# A nanobody against a chaperone, swap by swap

The nanobody covered a patch of helices and connecting loops on its target, a chaperone, where small nonpolar side chains and exposed backbone lay among charged residues.

Target sequence: MSEAVVRAIHGAGGVGALAKALGISYQAVQKWRRSGIPAERVLVVEKVSGISRSELRPDLYPPESPPSRTTRPIAANRRRA

Starting nanobody: QVQLVESGGGLVQAGGSLRLSCAASGFTVSTANIAWFRRAPGKEREFVAAIRSTGGDTFYTDSVKGRFTISRDHAKNTVSLQMNSLRPEDTAVYYCAAKLRSDRSGSGWRYWGQGTRVTVSA

A model of the two together, with the target as the first chain:
Amino acid sequence: MSEAVVRAIHGAGGVGALAKALGISYQAVQKWRRSGIPAERVLVVEKVSGISRSELRPDLYPPESPPSRTTRPIAANRRRA
Amino acid sequence: QVQLVESGGGLVQAGGSLRLSCAASGFTVSTANIAWFRRAPGKEREFVAAIRSTGGDTFYTDSVKGRFTISRDHAKNTVSLQMNSLRPEDTAVYYCAAKLRSDRSGSGWRYWGQGTRVTVSA
């Protein structure tokens, strides 16, 4: 959580730069070091920082993993970790 | 060898336009997320605009929305930034950056160009 936030801040060019890109306060971004990135901000932070959504909030965007015993191409279903 | 080279910078009066280009080699721009950043004198580098790989999803920092347009040219393997209605506060060195699909997660923007200087006079 906090490590991904630090990388996102670095990828965006710093706390002030990330805040400016998102149109929010410096203090709001600093709070994310303790509270994590809010759900509604994850995708825009991904775009600005280059850090993937699954790294920013794995609880909301689990990394995709191969199925353990069954391999099916699923056009309508998502694979689960 | 992955390389990014910016061009198109220069001196322009406020209200004018410039088009920056980012030429990629060693990868295809359609398979990468590409962004423009800028660094003003004495300030930290800041995000300007990004275009995602497939689908062409774009995002802009608030201060450039409606004035700047990021686009890809697959034939030339370039990403461009059209900058209209330029203001003195747009003065900066502009960098393009890339994150390739093959890059390890957690690295953010791994590849960077050398930058191209844009000066907007009042």

Numbering runs sequentially along each chain rather than following an antibody scheme. In the starting framework, binder F37 rested on target A12, binder F47 lay against target A21 and V48, and binder E46 formed a salt bridge with target K20. CDR2 and CDR3 supplied the rest of the interface.

All structures and binding effects here are computed estimates that experiments would have to confirm. Each step modified the best design so far, called the reference, and swaps were carried forward only where stated.

## Step 1: K99Y/S107G/G108Q

In CDR3, K99 lay against target G50 and hydrogen-bonded to its backbone, while binder S107 and G108 grazed the target's S49–I51 stretch. Judged against the reference, these swaps diminished predicted binding. No reliable pose emerged, leaving the loss of the lysine's hydrogen bond as one possible cause.

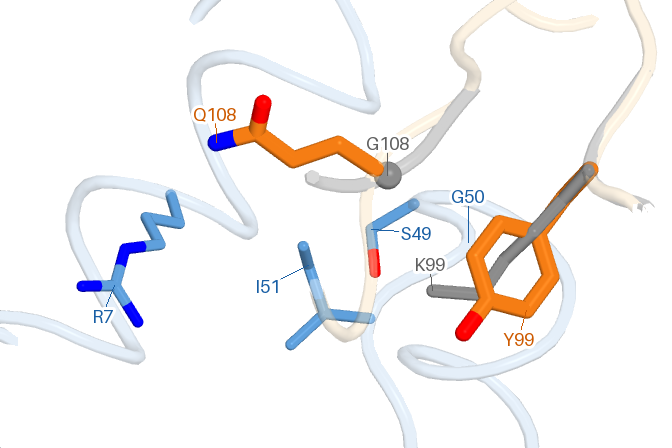
G108Q and K99Y are laid onto the earlier pose, with old side chains gray, new ones orange, and target R7, S49, G50 and I51 blue. Only one of the repeated predictions is pictured each time, with dashes for its possible hydrogen bonds; only those that persist from model to model count as bonds in the text.

## Step 2: G106H/G108R

The backbone of binder G106 hydrogen-bonded to target E55, and binder G108 skimmed target S49, G50 and I51. The pair left the modelled hold on the target looser. The variant could not be placed with certainty, but replacing both glycines may have crowded CDR3.

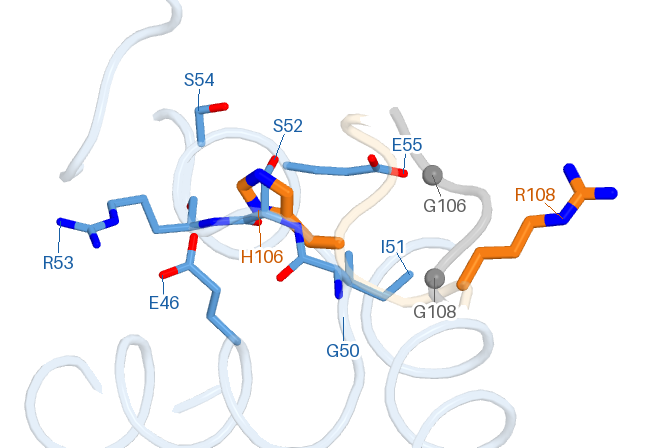
G106H and G108R are overlaid on the earlier pose near target E46 and G50–E55.

## Step 3: F59Y/S107P

F59 in CDR2 sat on target V44, K47 and V48, while binder S107 brushed target I51. With these swaps the nanobody ended up a stronger predicted binder and became the reference.

Y59 kept the ring's packing and added a hydrogen bond to the backbone of target A21, while binder P107 made only glancing contact. Elsewhere, binder K99 gained a salt bridge to target E55, binder G106 lost its bond to that residue, and binder W109 settled against target V48. The tyrosine hydroxyl is a plausible contributor, though neither swap was tested alone.

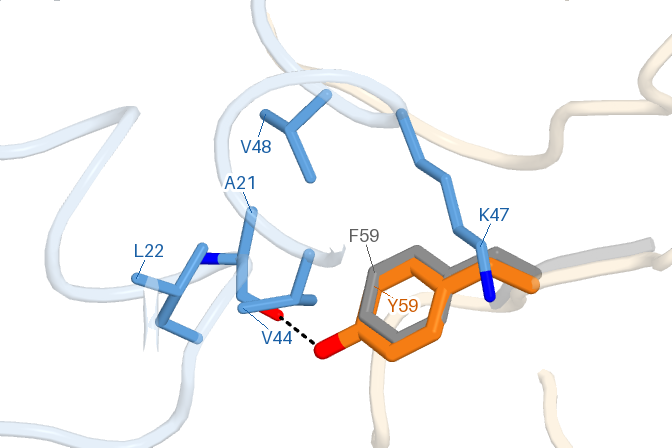
F59Y is shown with target A21, L22, V44, K47 and V48.

## Step 4: R52A/W109Y

R52 in CDR2 formed a salt bridge with target E46 and leaned on target K47. W109 in CDR3 covered target V48–G50, hydrogen-bonding to the backbone of V48 and S49. Computationally, the variant bound far less favorably than the reference. Its pose was uncertain, and shrinking either side chain could have cost packing.

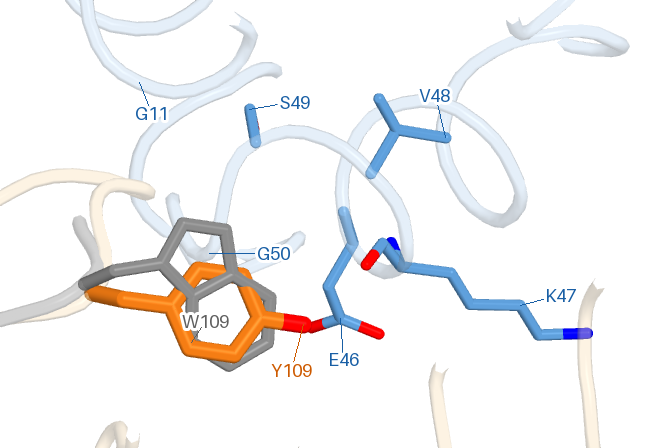
W109Y is laid onto the earlier pose beside target G11 and E46–G50.

## Step 5: R52K/R104Y

Binder R52 paired with target E46 but also lay near the positive target R53, and R104 in CDR3 just reached target E55. Relative to the reference, the swaps made a much poorer predicted binder. No dependable contacts were available to show whether the shorter cation or the new ring was responsible.

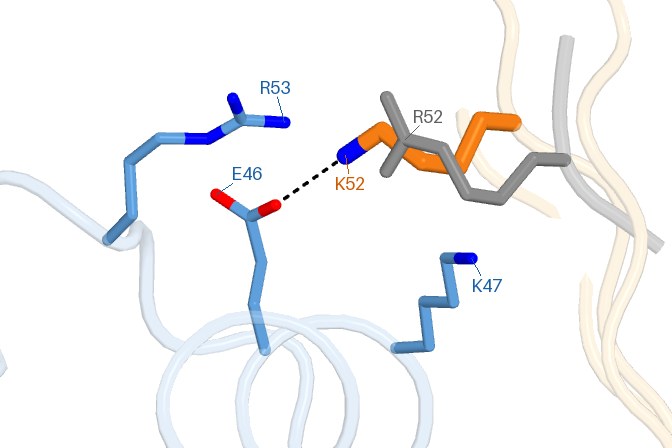
R52K is shown with target E46, K47 and R53.

## Step 6: Y59F/R101G/G106R

Binder Y59 bonded to the backbone of target A21, binder R101 had no lasting contact, and the backbone of binder G106 now bonded to target R7. Against the reference, the combination greatly diminished computed binding. The pose was unresolved. Phenylalanine lacks the bonding hydroxyl, but the CDR3 swaps may have mattered as much.

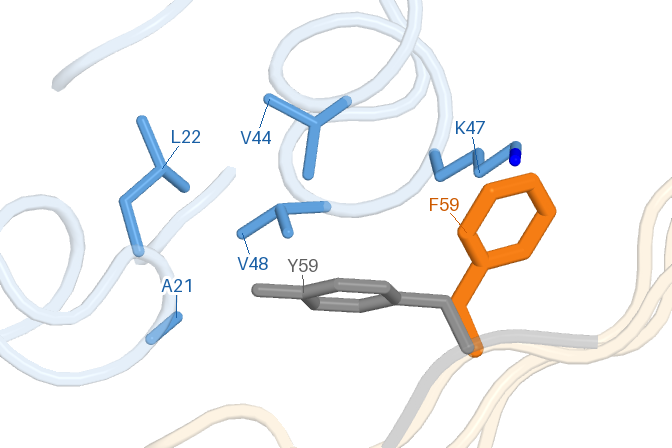
Y59F is overlaid on the earlier pose near target A21, V44, K47 and V48.

## Step 7: D57T

D57 in CDR2 only brushed target K47. Threonine left the predicted hold far looser, with no trustworthy pose. So light a contact does not explain the loss, although the negative charge may have complemented the target's lysine or supported the shape of CDR2.

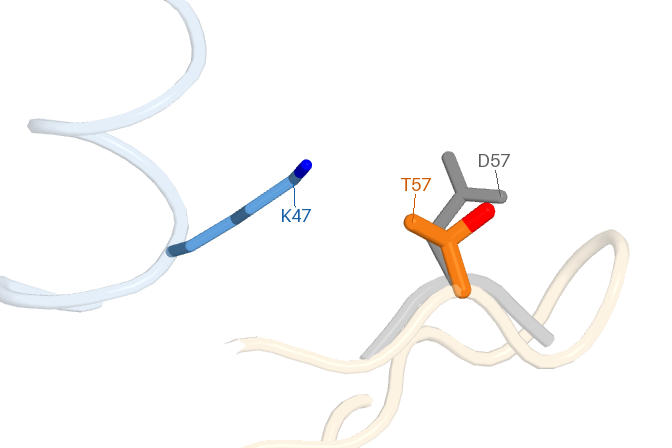
D57T is laid onto the earlier pose beside target K47.

## Step 8: Y59F/S105K/G108Q

Binder Y59 linked target A21 to the patch around target V48. In CDR3, S105 grazed target R7 and E55, and G108 skimmed target S49–I51. With these swaps the nanobody ended up a much weaker predicted binder. Its placement was unclear, and the missing hydroxyl, added charge and extra bulk all remained possible causes.

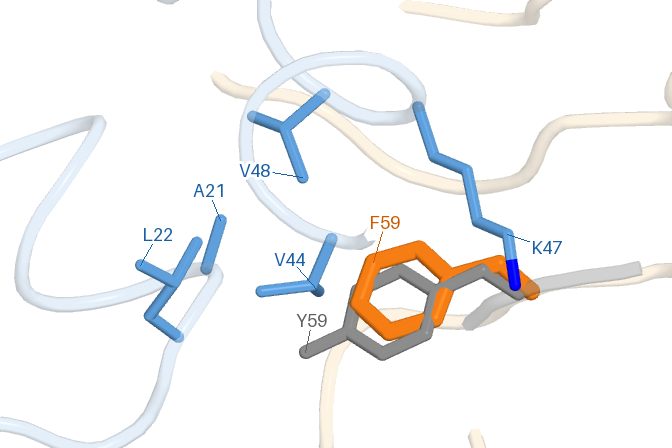
Y59F is set on the earlier pose among target A21, L22, V44, K47 and V48.

## Step 9: R52M

Binder R52 lay along target K47, between the opposite charge of target E46 and the like charge of target R53. Computationally, the methionine variant bound far more favorably and became the reference.

M52 packed against target E46 and K47, with no salt bridge. A flexible, neutral side chain probably preserved the packing while avoiding both repulsion from target R53 and the cost of stripping water from a charge.

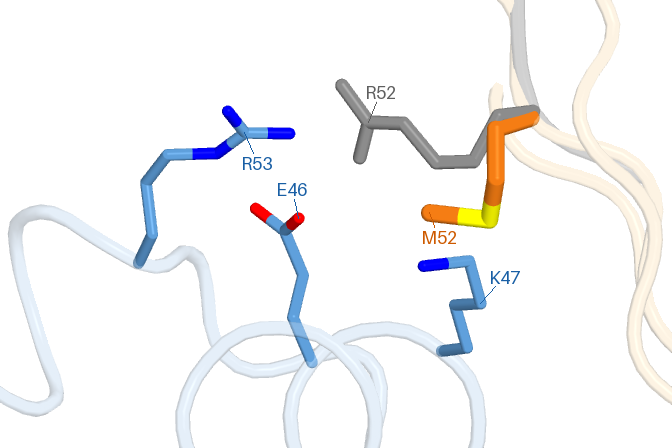
R52M is shown with target E46, K47 and R53.

## Step 10: T31R/R104E

T31 in CDR1 had no persistent contact, and binder R104 lightly touched target E55. Relative to the reference, the pair made a far poorer binder in the model. No clear pose resulted. A glutamate near target E55 could be repelled, but its effect was not separated from that of T31R.

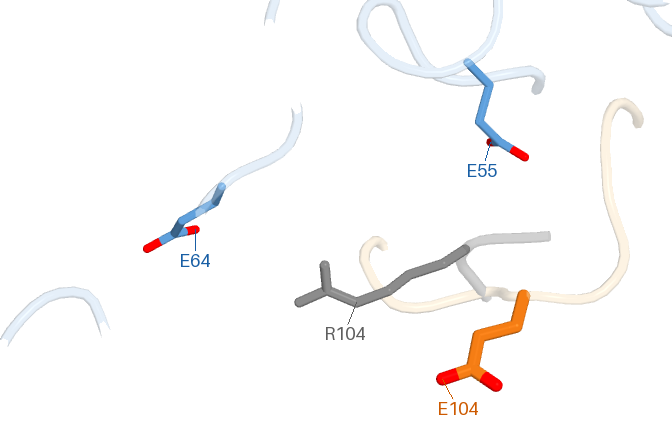
R104E is overlaid on the earlier pose near target E55 and E64.

## Step 11: S105P

Binder S105 made marginal contact with target R7 and E55. Judged against the reference, proline sharply diminished predicted binding. The complex was poorly defined. Proline restricts the backbone, which may not have suited the loop with G106 and P107 following it.

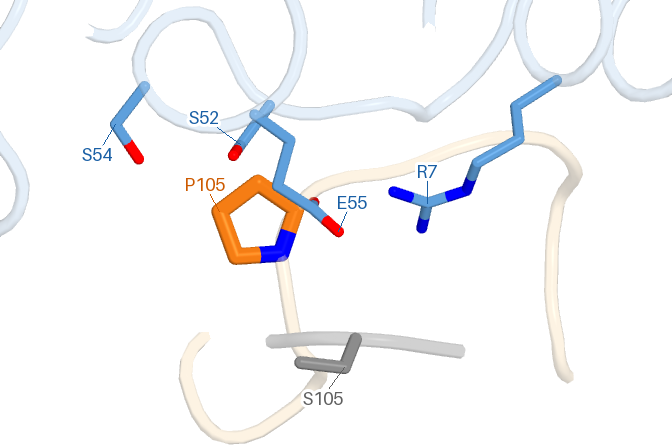
S105P is laid onto the earlier pose beside target R7, S52, S54 and E55.

## Step 12: G56D/S105P

G56 in CDR2 had no regular partner on the target, while binder S105 grazed target R7 and E55. These swaps left the modelled hold much looser, without a settled pose. The proline may account for this, as it had a large effect alone, and the aspartate did not rescue it.

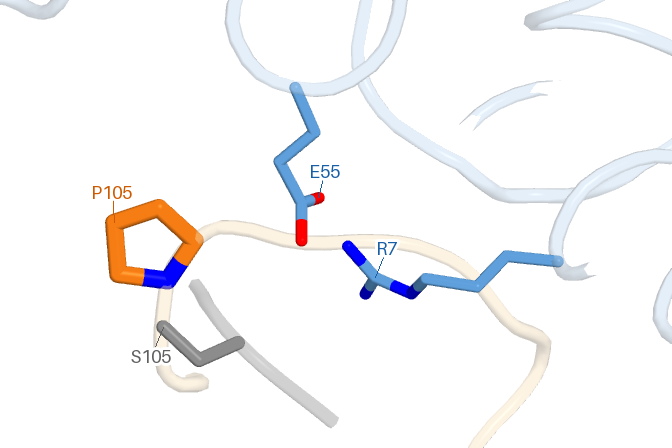
S105P is set on the earlier pose near target R7 and E55.

## Step 13: M52R/Y59F/G106R

Binder M52 rested on target E46 and K47, while binder Y59 and G106 hydrogen-bonded to target A21 and R7, respectively. The nanobody ended up a far weaker predicted binder. Its contacts could not be established, but undoing the favorable methionine swap probably contributed.

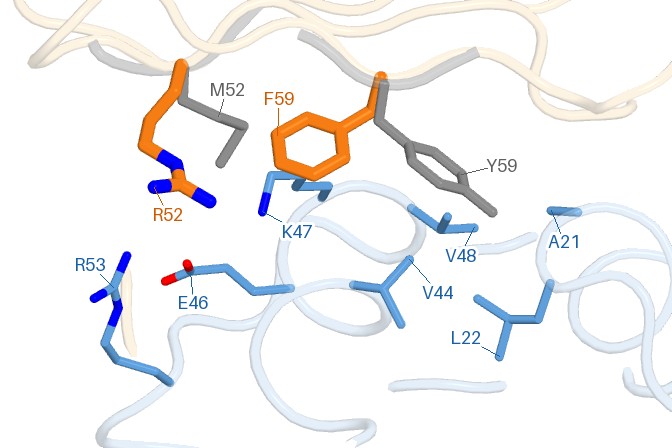
Y59F and M52R are overlaid on the earlier pose with target A21, V44, E46, K47, V48 and R53.

## Step 14: G106Y

Binder G106 held target R7 through a backbone hydrogen bond. Computationally, the tyrosine variant bound much less favorably than the reference. Y106 found no stable contact, although binder P107 now pressed on target R7. The loop apparently shifted, giving up a hydrogen bond without finding a seat for the ring.

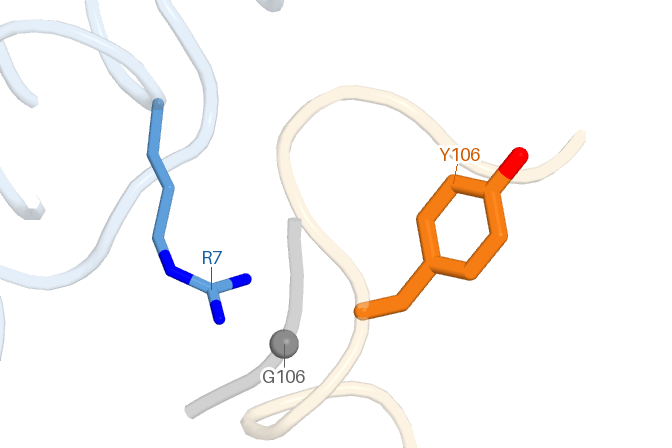
G106Y is shown with target R7.

## Step 15: W109L

Binder W109 lay across target V48–G50 and hydrogen-bonded to the backbone there. Relative to the reference, leucine made a much poorer predicted binder. No pose was convincing. Leucine has neither the broad ring nor its NH donor, suggesting that hydrophobicity alone was insufficient here.

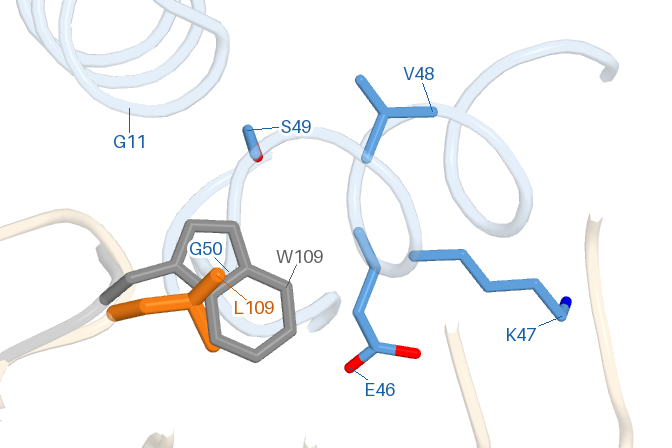
W109L is laid onto the earlier pose beside target G11 and E46–G50.

## Step 16: S105P/G106R/P107Q

In CDR3, S105 brushed target R7 and E55, G106 bonded to target R7, and P107 skimmed target I51. Judged against the reference, the combination improved predicted binding and was carried forward.

P105 formed a backbone-to-backbone hydrogen bond with target S52, which also gained a bond from binder K99. Binder R106 lay against target R7 and E55 despite the former's like charge, and binder Q107 grazed target G50 and I51. Since S105P alone had been harmful, the gain probably depended on its neighbors, perhaps because moving the proline reshaped the loop.

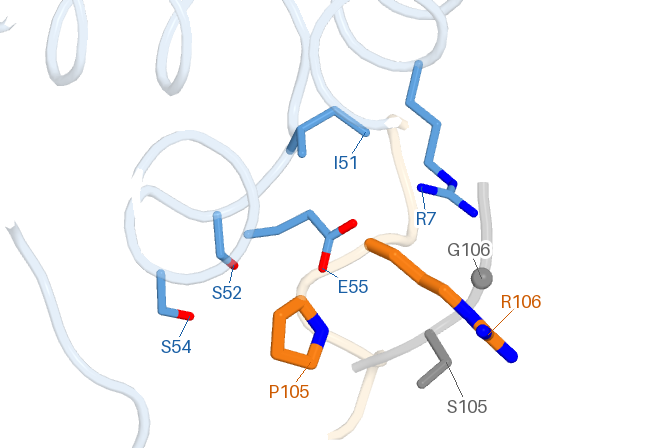
G106R and S105P are shown with the old binder laid onto the new pose, near target R7, I51, S52, S54 and E55.

## Step 17: M52Y/G108Y

Binder M52 packed against target E46 and K47, and binder G108 lightly met target S49–I51. The tyrosines left the predicted hold far looser than that of the reference. The geometry was uncertain, but either ring may have been too bulky for its site.

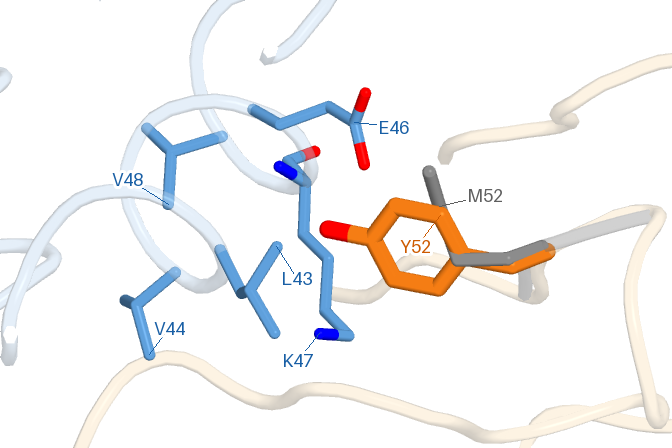
M52Y is overlaid on the earlier pose near target L43, V44 and E46–V48.

## Step 18: P105R/W109V

Binder P105 bonded to the backbone of target S52, and binder W109 covered target V48–G50. With these swaps the nanobody ended up a much weaker binder in the model. It could not be positioned reliably. The loss resembled that with W109L, though removing the proline may also have contributed.

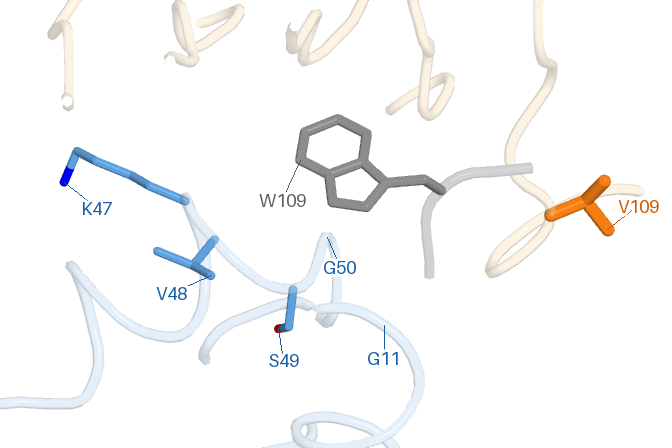
W109V is laid onto the earlier pose beside target G11 and K47–G50.

## The final design

The best design came from step 16. It carried R52M/F59Y/S105P/G106R/S107Q relative to the start and was predicted to bind far better, with a well-defined interface.

Final nanobody: QVQLVESGGGLVQAGGSLRLSCAASGFTVSTANIAWFRRAPGKEREFVAAIMSTGGDTYYTDSVKGRFTISRDHAKNTVSLQMNSLRPEDTAVYYCAAKLRSDRPRQGWRYWGQGTRVTVSA

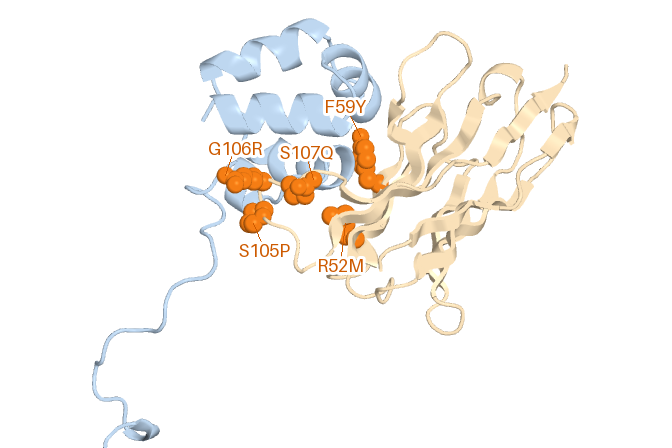
The final complex is shown with the target pale blue, the binder pale orange, and side chains that differ from the start as orange spheres.

## What this target wants from a binder

The predictions favored packing around target V44–G50, combined with hydrogen bonds to exposed target backbone. The clearest preferences on the binder were tryptophan at 109, neutral and flexible methionine at 52, and aspartate over threonine at 57. Binder Y59 and K99 supplied donors to the target backbone, though their support came only from combined swaps. Framework F37, E46 and F47 contributed aromatic packing and a salt bridge but were never varied.

In CDR3, the predictions favored P105, R106 and Q107 as a unit. They argued against introducing proline at 105 or tyrosine at 106 alone, putting a positive charge at 52, or shrinking the side chain at 109. Every variant that replaced binder G108 also fared worse, always alongside other swaps, so glycine remained the cautious choice there.